The target was the protein component of ribonuclease P from Saccharophagus degradans, part of the enzyme that trims the 5′ ends of precursor tRNAs. Its site combined a hydrophobic surface, formed by a helix and neighbouring strands, with a border rich in arginine and lysine.

Target sequence: MSASPKERCFSFGKDQRLLNSSDFTPVFNDAPIRASNSEILILCKLSTTGKARLGLVVAKKNIKHANKRNQFKRIARESFRLKQHKLPPIDAIVLARRGADSLSKVELRRMFDGLWKRVVKKAEKLTATQPEKTG

The starting design was a 90-residue minibinder with three helices and a long acidic loop after the second: SSSVLEIVRMLKSRAKRVVKELRRGNGASAEELIENLRDMIEVFYALLDDGADDDDDDDDDNEVRISRRQSRIIRRALRRLLRYLRRRLQ

The predicted pose of the binder on its target:
Amino acid sequence: MSASPKERCFSFGKDQRLLNSSDFTPVFNDAPIRASNSEILILCKLSTTGKARLGLVVAKKNIKHANKRNQFKRIARESFRLKQHKLPPIDAIVLARRGADSLSKVELRRMFDGLWKRVVKKAEKLTATQPEKTG
Amino acid sequence: SSSVLEIVRMLKSRAKRVVKELRRGNGASAEELIENLRDMIEVFYALLDDGADDDDDDDDDNEVRISRRQSRIIRRALRRLLRYLRRRLQ
Repeated sequence: MSASPKERCFSFGKDQRLLNSSDFTPVFNDAPIRASNSEILILCKLSTTGKARLGLVVAKKNIKHANKRNQFKRIARESFRLKQHKLPPIDAIVLARRGADSLSKVELRRMFDGLWKRVVKKAEKLTATQPEKTG
Repeated sequence: SSSVLEIVRMLKSRAKRVVKELRRGNGASAEELIENLRDMIEVFYALLDDGADDDDDDDDDNEVRISRRQSRIIRRALRRLLRYLRRRLQ
């Protein structure tokens, strides 16, 4: 039994995830924020929900072994969680590219940290040029 | 119709915009649109493959589920789109 009134999130809450194609469609329609390298692609748009959300695309053709796919997903979620207080409200899709499974856990975390910093800067620039204040 | 087919229609619309920008002499704008479109198509193809694989037992999976028939139809549509772009960009 867990404490019920204060928290909405046990593992990685549904309101922080992009789960199906209908969640992904708005990002495909408008993704003005892009950060990538040879192993990781991040596409983002400003969110209408007021919360940062994450969707993960980790295909078997890009990372063959399930344990490596799960490792990538875990590190992606962990890096997002650690950065979410600095992230503006965005919907972010993260794609694992070929070669991502040859990176160590330390290398993956460093790459995500750098990519999220680029996302933050681009999102701040976009928000600053729109006179939209969310409060 | 499914949201996957809507994504394909949106990608086709973006490809037509690339062609329009090139015809207007806006090569730098067209280049940026092409790079974004290629990235979106890459994510889309991976999303379709991710949804077809069920040997992964991660319960916070964000998979799209489509039939093998729908996947073939959508893949064919995307190949035609890329061929269209390649012809217009030569």

All structures here were computed, and each change in binding is a prediction rather than a measurement.

The first trial paired S3A in helix 1 with D49E in the loop, and predicted affinity hardly moved. Ala3 gave up a hydrogen bond to the target's Ser21, and Glu49 touched the target's Lys61 without the former salt bridge. Neither bond seemed essential in the starting design, which remained the current lead.

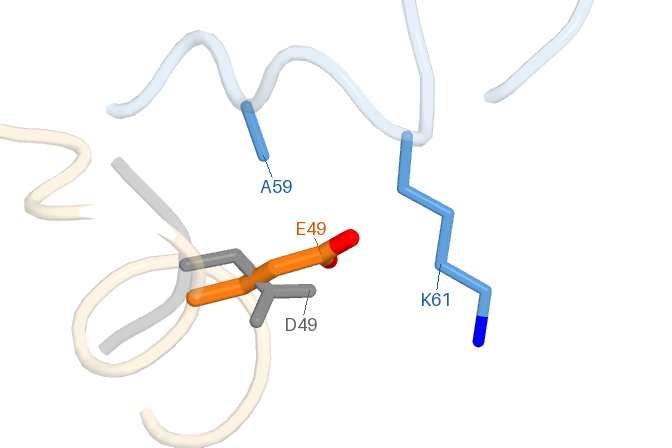
D49E beside the target's Ala59 and Lys61, with the old side chain gray, the new one orange and target residues blue. These views use one predicted model apiece and draw its polar contacts as dashes; the discussion ignores those that don't recur across predictions.

R14F in helix 1, with D56Y in the loop, also came out level in silico. Phe14 lay against the target's Asp30 and Ala31 instead of hydrogen-bonding to the Asn29 backbone, while Tyr56 lost the salt bridge to target Arg69. The binder settled differently, and new contacts elsewhere may have compensated.

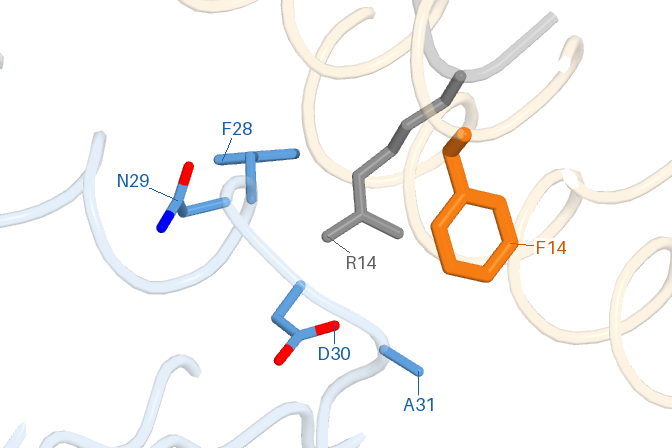
R14F with target residues Phe28, Asn29, Asp30 and Ala31.

Combining I7F in helix 1 with N62M in the loop left predicted binding unchanged. Phe7 only grazed the target's Thr25, where isoleucine had rested. Met62 exchanged asparagine's contact with target Leu56 for a largely hydrophobic patch of Leu18, Phe24, Gly55 and Val57, so a gain may have cancelled a loss.

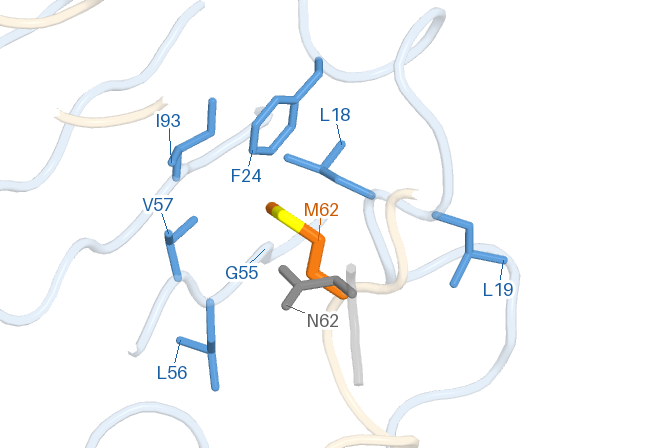
N62M among target residues Leu18, Phe24, Gly55, Leu56 and Val57.

Next came F44Y in helix 2 and D58N in the loop, with no expected effect on affinity. Tyr44 kept the aromatic contact with the target's Phe28 and added Phe24. Position 58 stayed at the margin of the interface, near target Asn70.

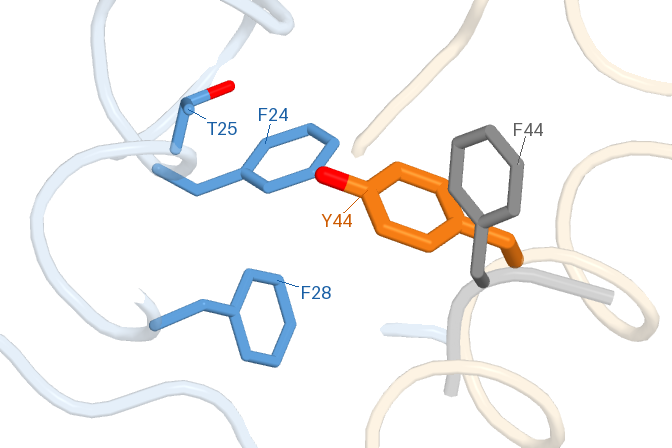
F44Y beside the target's Phe24, Thr25 and Phe28.

F44H together with the loop swap V64I performed on a par with the current lead in silico. His44 still met the target's Phe28. Where valine had made no lasting contact, Ile64 reached target Phe24, Gly55, Val57 and Ile93 and formed a backbone hydrogen bond with Leu56. The more polar ring at 44 could have offset that gain.

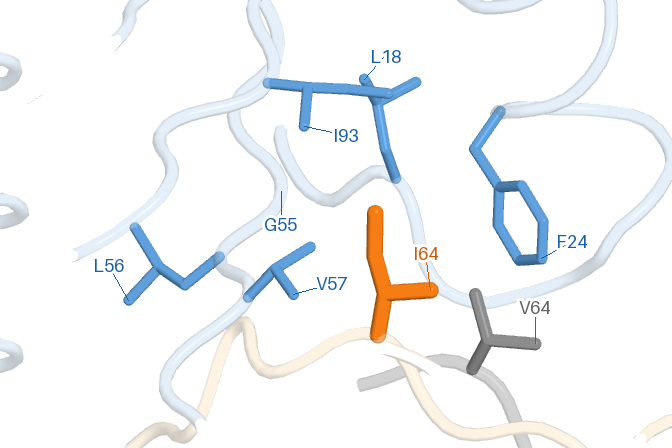
V64I near target Phe24, Leu56, Val57 and Ile93, with the old binder laid onto the new pose.

V43L, in helix 2, probably underperformed in silico. Leucine retained valine's contacts with the target's Phe28 and Leu95 and extended to Val57 and Ile93. Those additions did not explain a decline, though the larger side chain may have crowded the site.

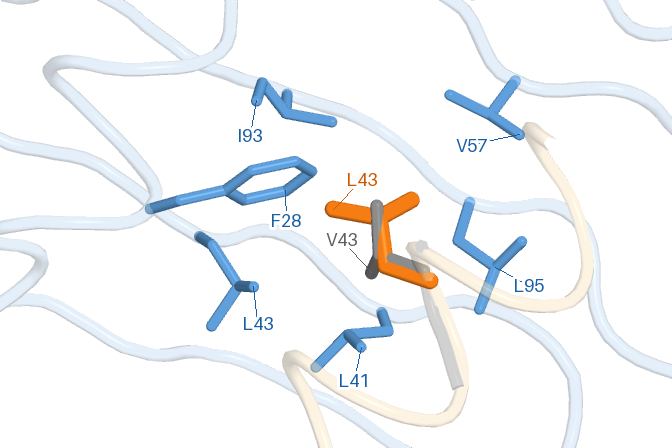
V43L among the target's Phe28, Val57, Ile93 and Leu95.

The loop swap N62P was predicted to be neutral. Proline kept the contact with the target's Leu56 and added Phe24, while binder Asp54 and Asp60 gained salt bridges to target Arg69 and Arg17, with no net benefit.

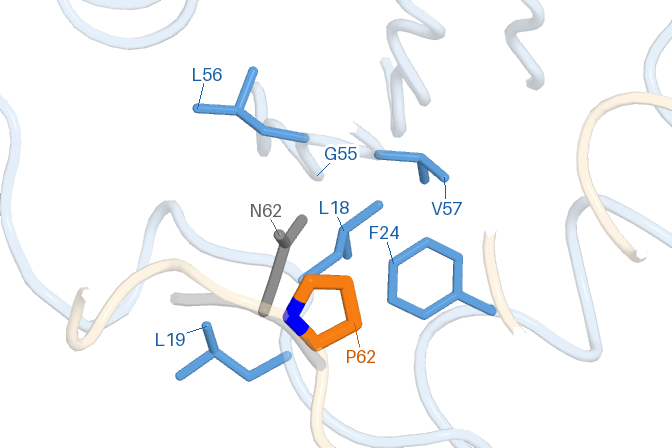
N62P near the target's Phe24 and Leu56.

With D39H and L47W, both in helix 2, the design was predicted to bind more weakly. His39 touched the target's Leu41 and Leu43 but forfeited aspartate's salt bridges to Arg34 and Arg97. The bulky Trp47 traded target Val57 for Phe28. Either lost charge pairing or a poorer fit could have been responsible.

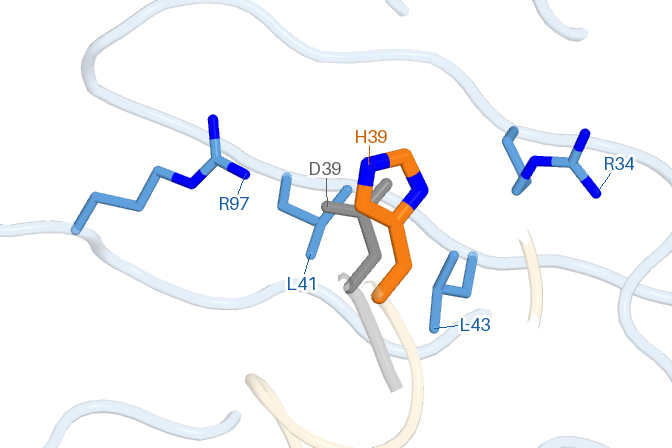
D39H with target residues Arg34, Leu41, Leu43 and Arg97.

Y45D in helix 2 and N62I in the loop were together expected to enhance affinity, and this design became the current lead. Asp45 formed a salt bridge with the target's Lys61, which tyrosine had only brushed. Ile62 settled against target Phe24, Gly55, Val57 and Ile93, its backbone hydrogen-bonded to that of Leu56. Both swaps suited their surroundings, but neither could be credited alone, particularly as Ile64 had made the same contacts without an overall gain.

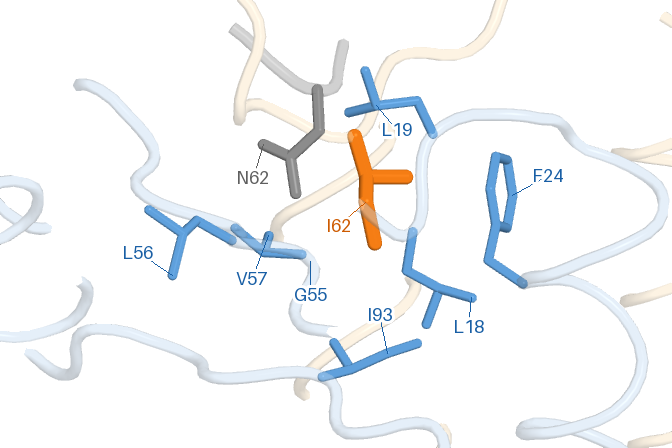
N62I among the target's Phe24, Gly55, Leu56, Val57 and Ile93.

E35Q, in helix 2, was expected to reduce affinity. Glutamine lay closer against the target's Arg34 than glutamate had, but carried no charge, and binder Asp39 lost its salt bridge to target Arg97. Acidity beside these arginines apparently mattered more than close contact.

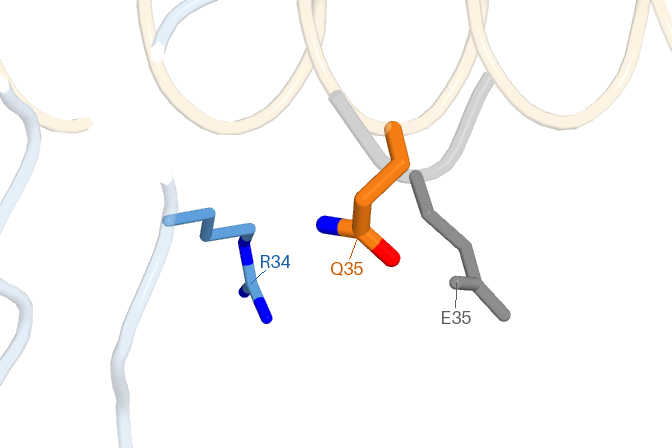
E35Q beside the target's Arg34.

The loop pair D49M and D61E underperformed by a wide margin in silico. Asp49 had touched the target's Ala59 and Lys61 and hydrogen-bonded to the Lys61 backbone, whereas methionine held no stable contact. Glu61 preserved the salt bridge to target Lys73. Two loop hydrogen bonds to target Asn70 also vanished, suggesting that Asp49 had helped anchor the loop.

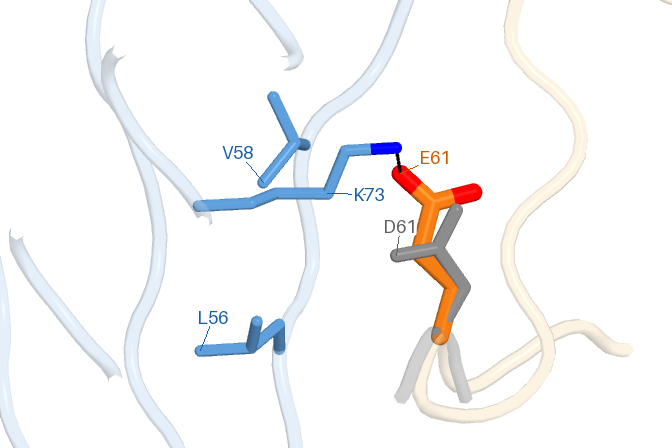
D61E with target residues Leu56, Val58 and Lys73.

E63Q, also in the loop, outperformed the current lead in silico and replaced it. Both side chains merely skimmed the target's Phe24, and the only new contact was between binder Asp39 and target Arg34. The contacts offered no clear explanation, though shedding a charge may have eased repulsion within the acidic loop.

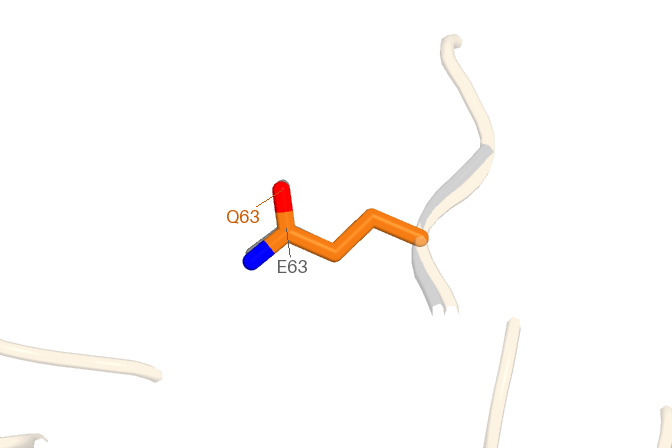
E63Q, with no target residue close enough to be drawn.

F44Y, now on its own, was predicted to bind far more weakly. Tyrosine added a contact with the target's Phe24 and a hydrogen bond to Thr25, but binder Ile7 lost target Thr25 and Phe28, and binder Met10 lost Asn29. The hydroxyl may have displaced helix 1. Its earlier tolerance alongside D58N, without that hydrogen bond, suggested that the cost depended on context.

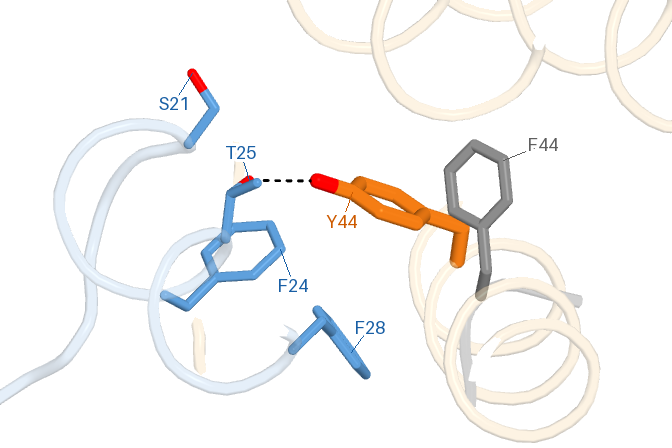
F44Y with the target's Ser21, Phe24, Thr25 and Phe28.

Putting E35Q and F44Y together in helix 2 was expected to reduce affinity sharply. Gln35 again leaned on the target's Arg34, and Tyr44 bonded to Thr25, this time leaving Phe28 for Phe24. The same helix 1 contacts disappeared, and neither swap rescued the other.

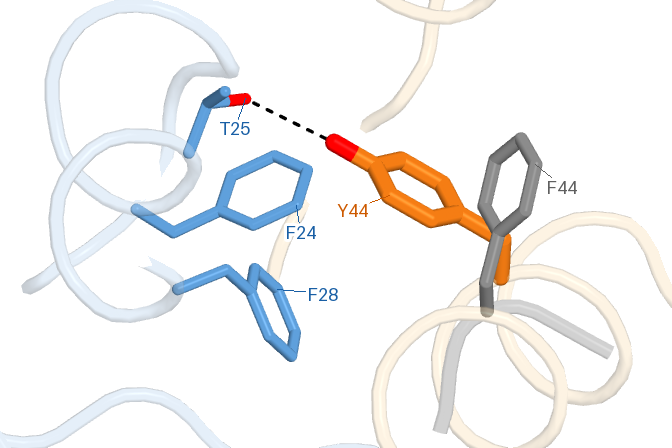
F44Y, made with E35Q, near the target's Phe24, Thr25 and Phe28.

D50N in the loop made no real difference to predicted binding. Unlike the unengaged aspartate, asparagine hydrogen-bonded to the backbone of the target's Val58 and touched Ala59. Binder Asp49 lost that same alanine and Asp53 its bridge to target Arg69, so contacts seemed simply to be redistributed.

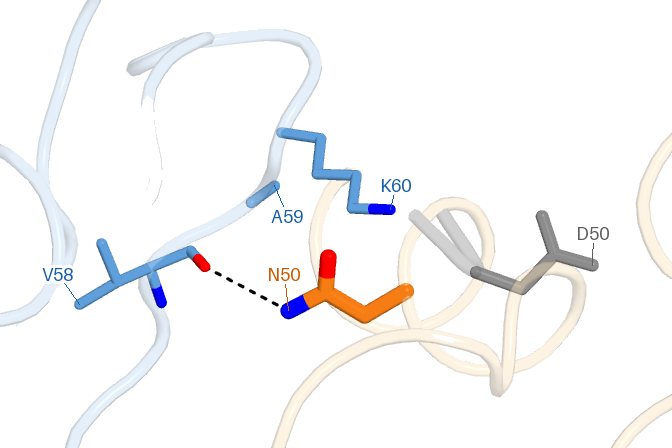
D50N beside the target's Val58, Ala59 and Lys60.

M10Q, in helix 1, matched the current lead in silico. Glutamine let go of the target's Thr25 but stayed against Phe28 and Asn29, suggesting that a polar side chain of similar length could serve here.

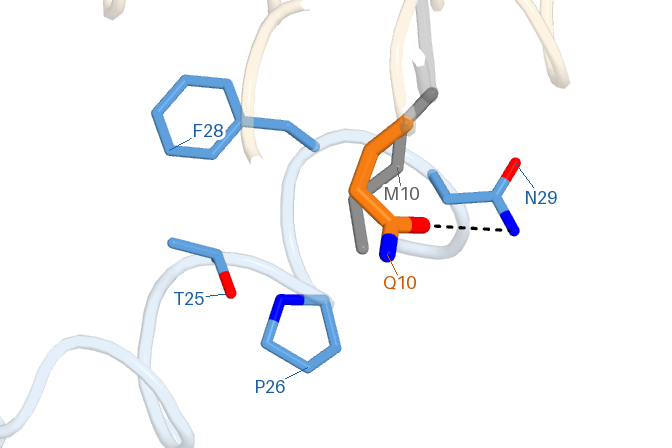
M10Q with target residues Thr25, Phe28 and Asn29.

V43I in helix 2, with D61E in the loop, was predicted to weaken binding. Ile43 added the target's Leu41 to valine's partners, and Glu61 kept its bridge to target Lys73. Binder Met40, however, came away from target Asp30 and Ala31. As with leucine, extra bulk at 43 may have unsettled the helix.

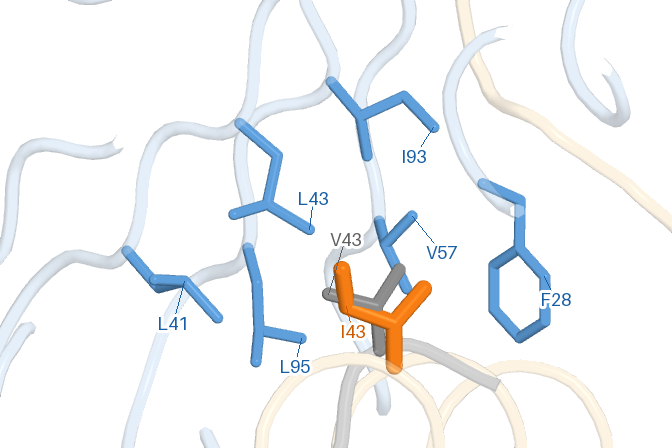
V43I among the target's Phe28, Leu41, Leu43 and Leu95.

D61E alone left expected affinity about where it was. The longer loop side chain still paired with the target's Lys73, although binder Asp56 stopped doing so. This pointed to V43I as the liability in the preceding trial, and probably to D49M in the earlier pair.

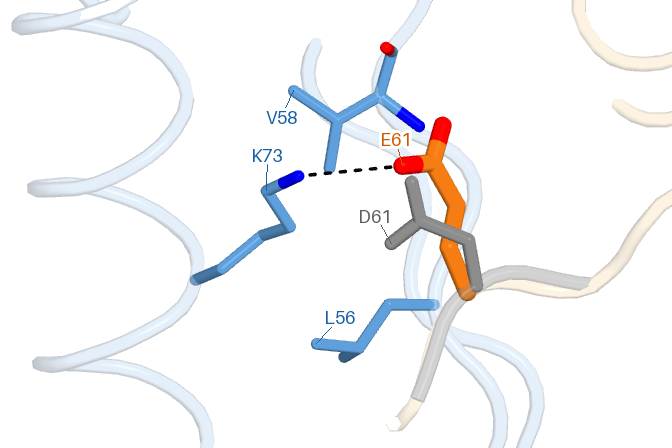
D61E on its own, near the target's Leu56, Val58 and Lys73.

The best design overall carried Y45D, N62I and E63Q. It far outperformed the starting design in silico, with a confidently modelled interface.

Final sequence: SSSVLEIVRMLKSRAKRVVKELRRGNGASAEELIENLRDMIEVFDALLDDGADDDDDDDDDIQVRISRRQSRIIRRALRRLLRYLRRRLQ

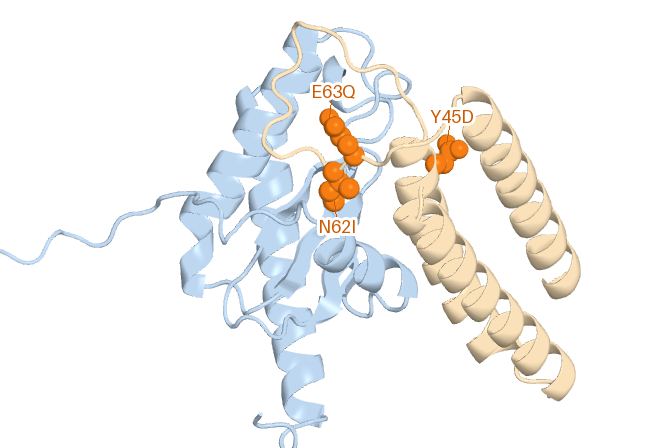
The final complex, target pale blue and binder pale orange, with side chains that differ from the start as orange spheres.

For this target, the predictions favored a closely fitted hydrophobic core. Binder Ile7, Met10, Met40, Val43, Phe44 and Leu47 surrounded the target's Phe28. Position 43 did best as a small valine and 44 was safest as phenylalanine, while 10 accepted glutamine. In the loop, Ile62 covered the patch around target Phe24, Val57 and Ile93 and paired its backbone with Leu56, and its neighbour at 63 did better as glutamine than as glutamate.

Around that core, the predictions favored acids facing the target's basic residues: binder Glu35, Asp39 and Glu42 near Arg34 and Arg97, Asp45 and Asp49 at Lys61, and the loop aspartates along Arg17, Arg69, Lys73 and Arg77, with either acid serving at 61. They argued against enlarging 43, adding a hydroxyl at 44, neutralizing 35, placing methionine at 49, or combining histidine at 39 with tryptophan at 47. Extra contacts at a swapped position were a poor guide, since they often came at the expense of others nearby.